Designing a minibinder against a Thermotogaceae RNA-binding protein

The target is an RNA-binding protein from Thermotogaceae, or possibly one domain of it. The site is mostly helical, mixing nonpolar side chains such as F, L, I and M with many charged ones.

Target sequence: MPTDDEELVQQLIQIESELDRALEREDFERMNMLLEQRELLLKTLSKIPEELANNIIEADRVRLEKMKNFMENIKNQALQTRTSQAALKSYSNLQEGTKLDERK

Starting binder, 80 residues with two helices joined by a loop: MRRRRRRRRRRRRREEEEEEEIREIIRRNRAMLRAQRLIFEAAERIYEAQGPDDPRAQRLLKAIRELREKLEELLEELSE

The predicted pose of the binder on its target:
Amino acid sequence: MPTDDEELVQQLIQIESELDRALEREDFERMNMLLEQRELLLKTLSKIPEELANNIIEADRVRLEKMKNFMENIKNQALQTRTSQAALKSYSNLQEGTKLDERK
Amino acid sequence: MRRRRRRRRRRRRREEEEEEEIREIIRRNRAMLRAQRLIFEAAERIYEAQGPDDPRAQRLLKAIRELREKLEELLEELSE
């Protein structure tokens, strides 16, 4: 049993490195796949070494901060897209005749 | 008359390209929200093993909720 846990710990360490690469590439689909694998390993471990647990918590804090920054950038992109949608909405109002028929 | 139909056609094609870009942004945001949920679940598992009521777990929970709320606001604005 200790040998099996050591292999699981090594897999966790490898996943942590791959998570950082996926996040750097902004590949969130791969990041989710890795996080699901991490959850399975964490459920299987009988005891998480304290140093590894602290490293995962600290790394995840940094990962959350990076995602917070990505979301601020997406908010700016959404505002630009909304301005374009407002222009399209104005054009739709010029075509009210077609919409009146559809609403019947 | 034909000139107005050509501009209408070009504008609809541009609208489709913008709509696809919005869908890609939404898809990427959903993947990011899913990643944050999995991070939260791992933090809860780790902190429960170390002891209940750890302030670090509570700060992570609060941070994830705040990020999710901001994302939901952006998605709602895109739906209008």

All structures and outcomes here are computed, and none has been tested by experiment. Edits always name binder residues. Each variant is made from the best design so far, called the reference, and compared with it.

1. Which binds the target more strongly, the L38N and E41N variant or the reference? Prediction: The reference, by a wide margin. In the first helix, binder L38 rests against target L35 and E36, while binder E41 lies near the like-charged target E39. The variant has no reliable pose, so its contacts are unknown. Losing leucine's nonpolar surface may cost more than removing the repulsion gains.

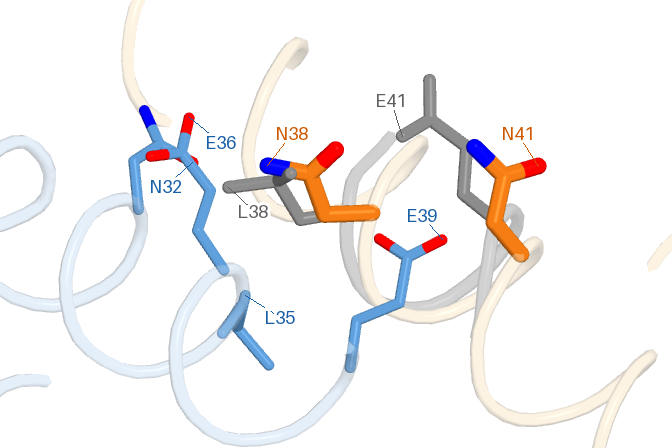
L38N and E41N near target N32, L35, E36 and E39, with old side chains gray, new ones orange and target residues blue. In every panel, a dashed line is a polar contact in that particular model; the description keeps to bonds found in a majority of the models.

2. Do L38K, A42V and L67F compromise binding? Prediction: Yes, severely. Binder K38 keeps the leucine's contacts and adds a salt bridge to target E36. Binder A42 had a backbone hydrogen bond to target E39, whereas V42 only grazes target R38 and L42. Position 67, in the second helix, makes no lasting contact either way. Binder R28, R34 and R45 also lose packing, so a new salt bridge comes with losses elsewhere.

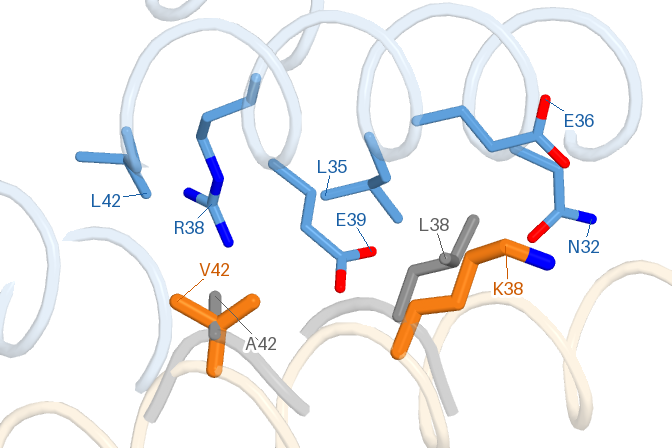
L38K and A42V beside target L35, E36, R38, E39 and L42.

3. If I25M and A42V were the only differences, would binding remain the same? Prediction: No, it would fall sharply. Binder I25, in the first helix, only brushes target I74 and Q77, and the variant cannot be placed with confidence. A42V has now appeared in two poor variants, suggesting that branched valine fits badly near target E39, though it is never tested alone.

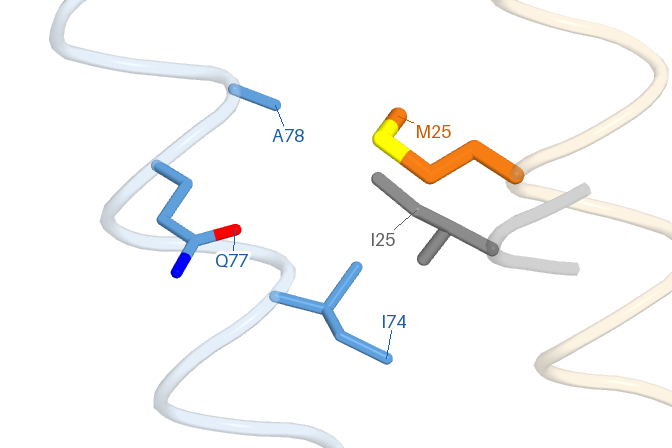
I25M beside target I74, Q77 and A78.

4. How does the variant with I25M, A31L and M32L rank against the reference? Prediction: They look equivalent. Binder M25 lies against target I74, Q77 and A78. Binder L31 keeps the alanine's contacts with target F28 and N32 and adds E29, while binder L32 occupies the same target patch as the methionine: F28, M67, F70 and M71. This region seems to tolerate nonpolar swaps, but the added contacts bring no clear gain. The reference stays.

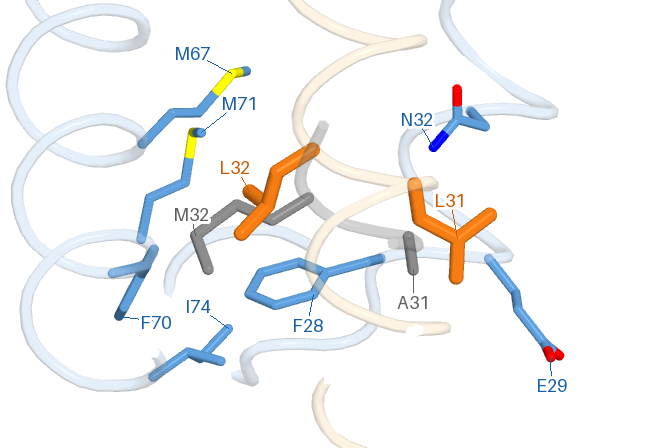
M32L and A31L among target F28, E29, N32, M67, F70 and M71.

5. Do Q50F and Q58K compromise binding? Prediction: Yes, they weaken it. At the end of the first helix, binder Q50 skims target A53 and N54, whereas F50 settles against target E50 and A53. Position 58, in the second helix, has no steady contact before or after. Meanwhile binder R28 loses target F28 and binder Y47 loses target I57, which may outweigh the ring's new packing.

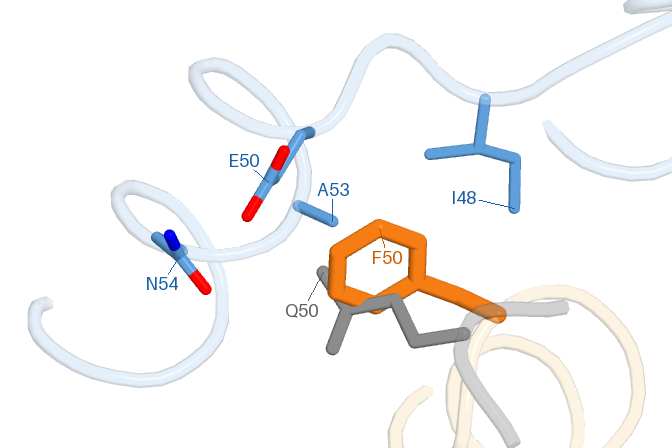
Q50F near target I48, E50, A53 and N54.

6. With Q50F and D54M as the only differences, would binding remain the same? Prediction: No, it would increase. The binder shifts, and its F50 now meets target I48. In the binder's loop, D54 had no steady partner, but M54 lies against target E50. Replacing an acid with a flexible nonpolar chain plausibly suits that acidic neighbor. The gain comes despite losing binder A42's backbone hydrogen bond. Since Q50F also appears in a weaker variant, its company evidently matters. Both edits enter the reference.

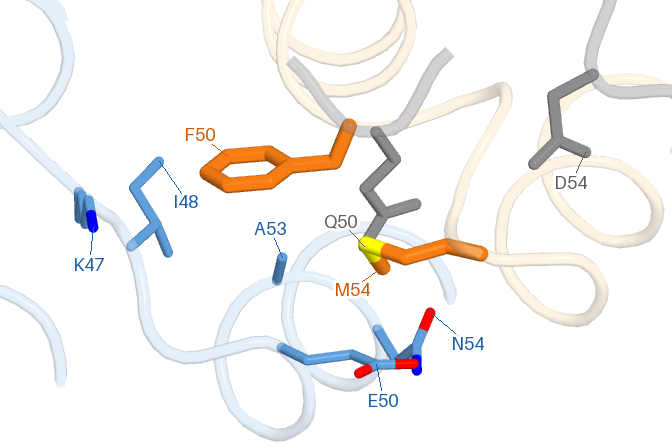
Q50F and D54M near target K47, I48, E50, A53 and N54.

7. Which binds more strongly, the variant with I22R, I25M and A35M, or the reference? Prediction: The variant appears stronger. All three edits are in the first helix, and the pose moves again. Binder position 22 gives up target A86, and position 25 trades target T83 and A87 for I74, Q77 and A78. Binder A35 touched target M67 and made a backbone hydrogen bond to target N32. M35 keeps both and packs against target F28, M31, N32 and L35 too. Filling this largely nonpolar patch is a likely benefit, although no edit is isolated. All three are carried forward.

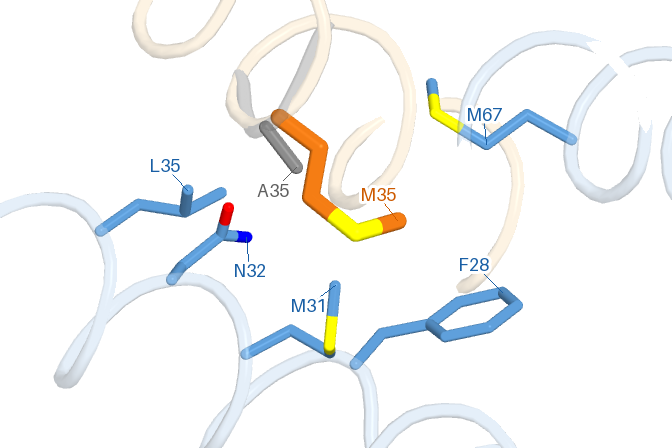
A35M among target F28, M31, N32, L35 and M67.

8. Do E18R, R34P and I46V compromise binding? Prediction: Yes, greatly. Along the first helix, position 18 loses a faint touch on target Q85, and P34 loses the arginine's packing on target N32 and salt bridge to target E36. Binder I46 covered target A53, I56 and I57, but in the shifted pose V46 meets target E39 and L42. Proline lacks the backbone NH that a helix needs, so distortion may add to these losses.

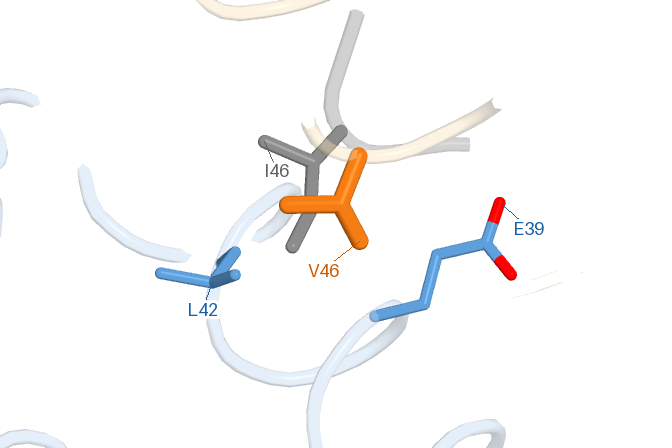
I46V near target E39 and L42, with the old binder overlaid on the new pose.

9. If only R28M, M54R and K70Y changed, would binding remain the same? Prediction: No, it would decrease. Binder M28 keeps target F28 and gains F70 but cannot form the arginine's salt bridge to target E26. In the loop, R54 loses the methionine's hold on target A53 and N54. In the second helix, Y70 adds target K68 and E72 to the lysine's contact with M71. Binder R56 also loses its salt bridge to target E58, so the extra packing may not repay the lost charge pairs.

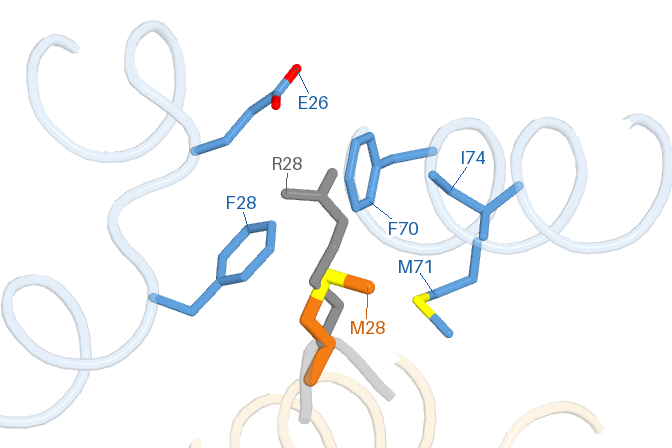
R28M near target E26, F28, F70, M71 and I74.

10. How does the F50L and R56I variant rank against the reference? Prediction: The reference binds far more strongly. Binder F50 spans target I48, E50 and A53, while the smaller L50 finds no steady partner. Early in the second helix, I56 touches target I57 in place of the arginine's salt bridge to target E58. The binder shifts, pulling its M25 off target I74 and its R28 off target E26 and F28. The edited end may help hold the whole helix in position.

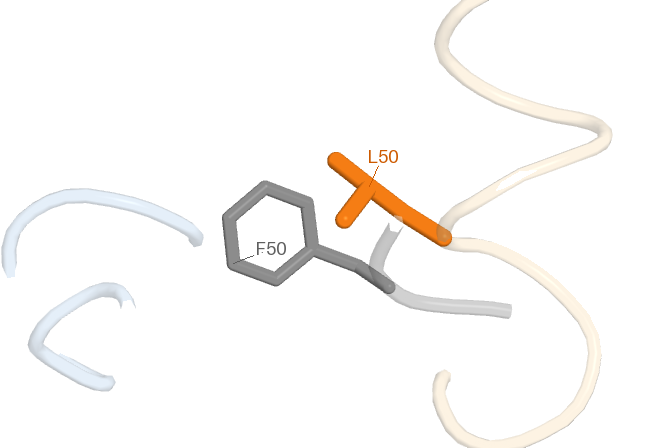
F50L with the old binder overlaid on the new pose and no target residue near enough to draw.

11. Do M25N, R45H and A57Y compromise binding? Prediction: Yes, heavily. Binder N25 retains only target I74 from the methionine's contacts. Binder H45 hydrogen-bonds to the backbone of target L42 but lacks the arginine's salt bridge to target E39. In the second helix, A57 sat against target I57, and Y57 makes no stable contact, perhaps because it is too bulky. The pose shifts, and binder I46 and F50 both leave target A53.

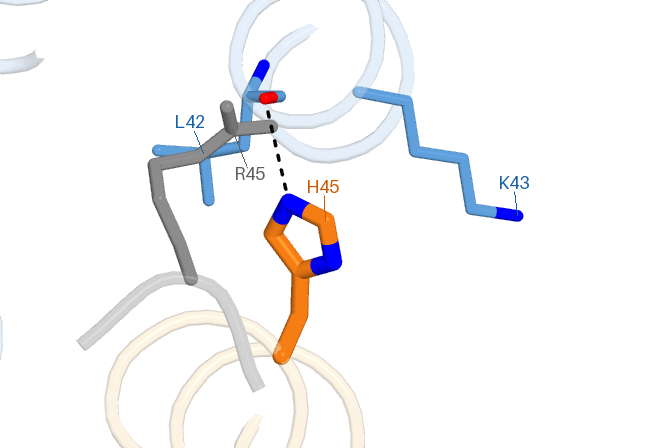
R45H beside target L42 and K43, with the old binder overlaid on the new pose.

12. With only R34M, F50L and L78M changed, would binding remain the same? Prediction: No, it would drop steeply. Binder M34 loses the arginine's contacts with target N32 and E36, and binder L50 merely grazes target I48. Near the binder's C-terminus, M78 packs on target I74, which the leucine only brushed. Again the pose moves and binder M25 and R28 lose partners. Both F50L variants fare badly, hinting that the aromatic ring matters.

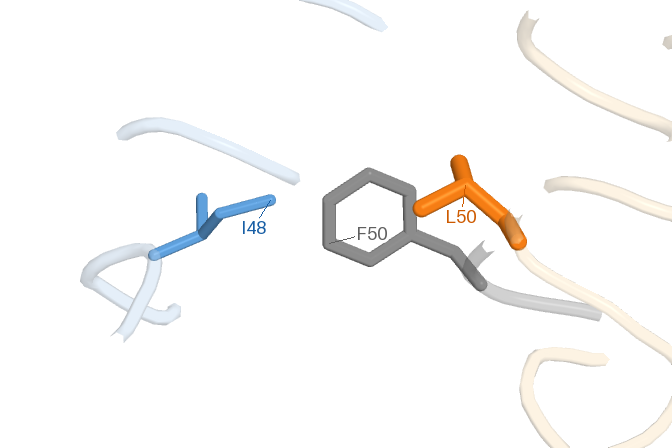
F50L near target I48, with the old binder overlaid on the new pose.

13. Which binds more strongly, the variant with A31T, L38A and A57P, or the reference? Prediction: The reference, by far. In the reference, binder A31 meets target F28 and N32, binder L38 covers target N32, L35 and E36, and binder A57 touches target I57. No dependable pose emerges for the variant. Alanine removes much of the leucine's packing surface, and threonine and proline suit helices less well than alanine, so any of the three could contribute.

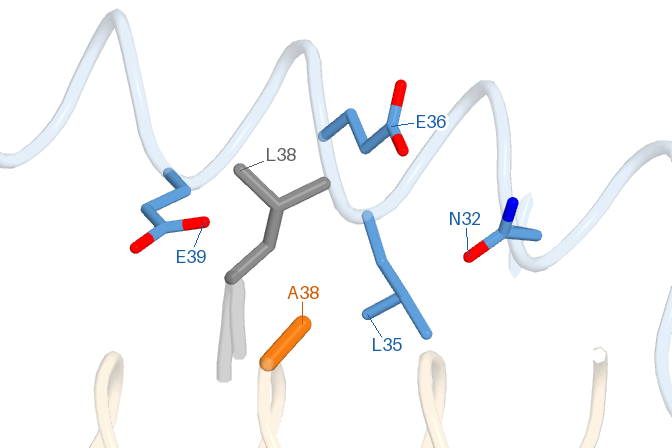
L38A near target N32, L35, E36 and E39.

14. Do E18H and M54V compromise binding? Prediction: Yes, drastically. Binder position 18 loses its marginal contact with target Q85, and V54 in the loop loses the methionine's packing on target A53 and N54. The binder shifts, and its M25 and R28 lose partners once more. Valine may lack the necessary reach, though these small local changes do not fully explain so large a drop.

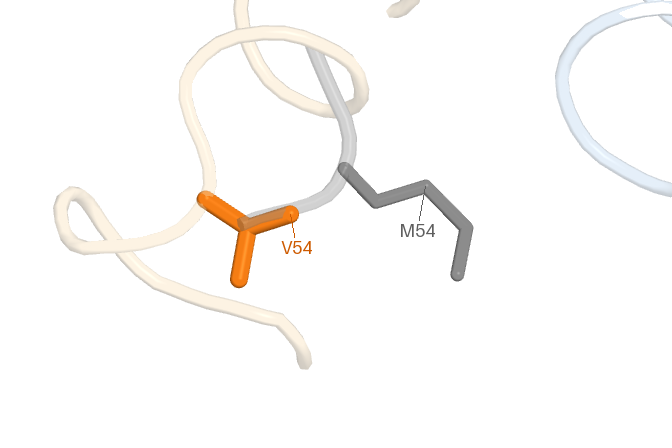
M54V with the old binder overlaid on the new pose and no target residue near enough to draw.

15. If R14Q, N29D and L74Q were the only differences, would binding remain the same? Prediction: No, it would be much weaker. In the first helix, R14 and N29 only skim target L88 and I74, respectively. In the second, L74 packs against target I74 and K75. The variant's placement is uncertain, but putting an acid and a polar amide near the target's isoleucine could plausibly spoil that nonpolar contact.

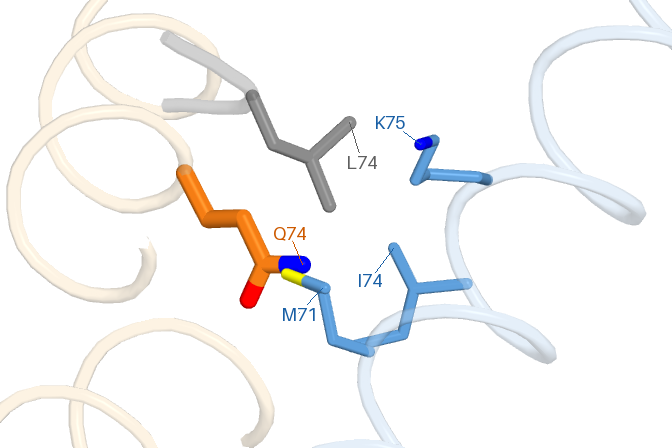
L74Q near target M71, I74 and K75, with the variant overlaid on the earlier design's pose.

16. How does the variant with E41K, A42S and M54N rank against the reference? Prediction: The reference binds more strongly. Binder K41 replaces a like-charge approach to target E39 with packing, and binder S42 hydrogen-bonds to target R38 and E39, which the alanine hardly touched. However, binder N54 only grazes target N54, binder R56 loses its salt bridge to target E58, and binder L67 leaves target L64. The losses in the loop and second helix may outweigh the attractive polar changes.

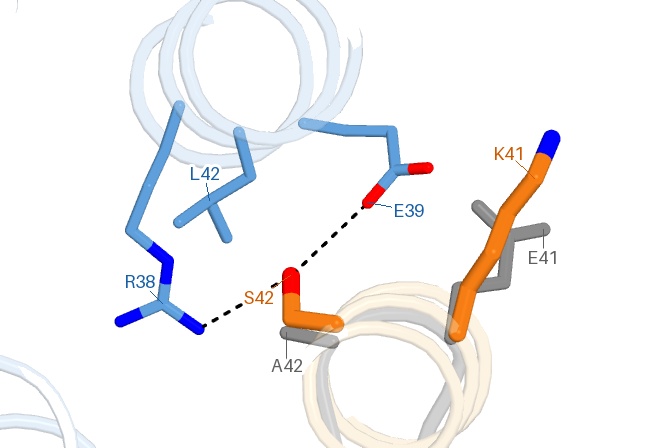
A42S and E41K beside target R38, E39 and L42.

The best design overall is variant 7, carrying I22R, I25M, A35M, Q50F and D54M. It has a confidently modelled interface and is predicted to bind far better than the starting design.

Final sequence: MRRRRRRRRRRRRREEEEEEERREMIRRNRAMLRMQRLIFEAAERIYEAFGPDMPRAQRLLKAIRELREKLEELLEELSE

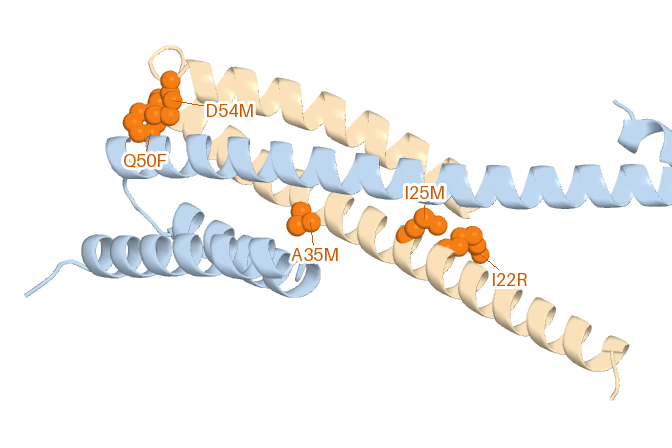
The final complex, with the target pale blue, the binder pale orange and side chains that differ from the start as orange spheres.

The predictions favor nonpolar packing along the binder's first helix: methionine at 25 against target I74, methionine or leucine at 32 and methionine at 35 around target F28 and M67, leucine at 38 against target L35, and isoleucine at 46 against target I56 and I57. Near the loop, they favor phenylalanine at 50 and methionine at 54, around target A53. The second helix adds binder A57, L60, I64, L67, L71 and L74 along the target surface from I57 to K75. Arginines at binder positions 28, 34, 45 and 56 pair with target E26, E36, E39 and E58, respectively.

The predictions argue against helical prolines, valine at binder position 42, smaller or polar replacements at 38, 50, 54 and 74, and trading those salt bridges for local packing. Because every variant combines edits, these preferences are inferences. They favor keeping both ends of the interface engaged over adding any single contact.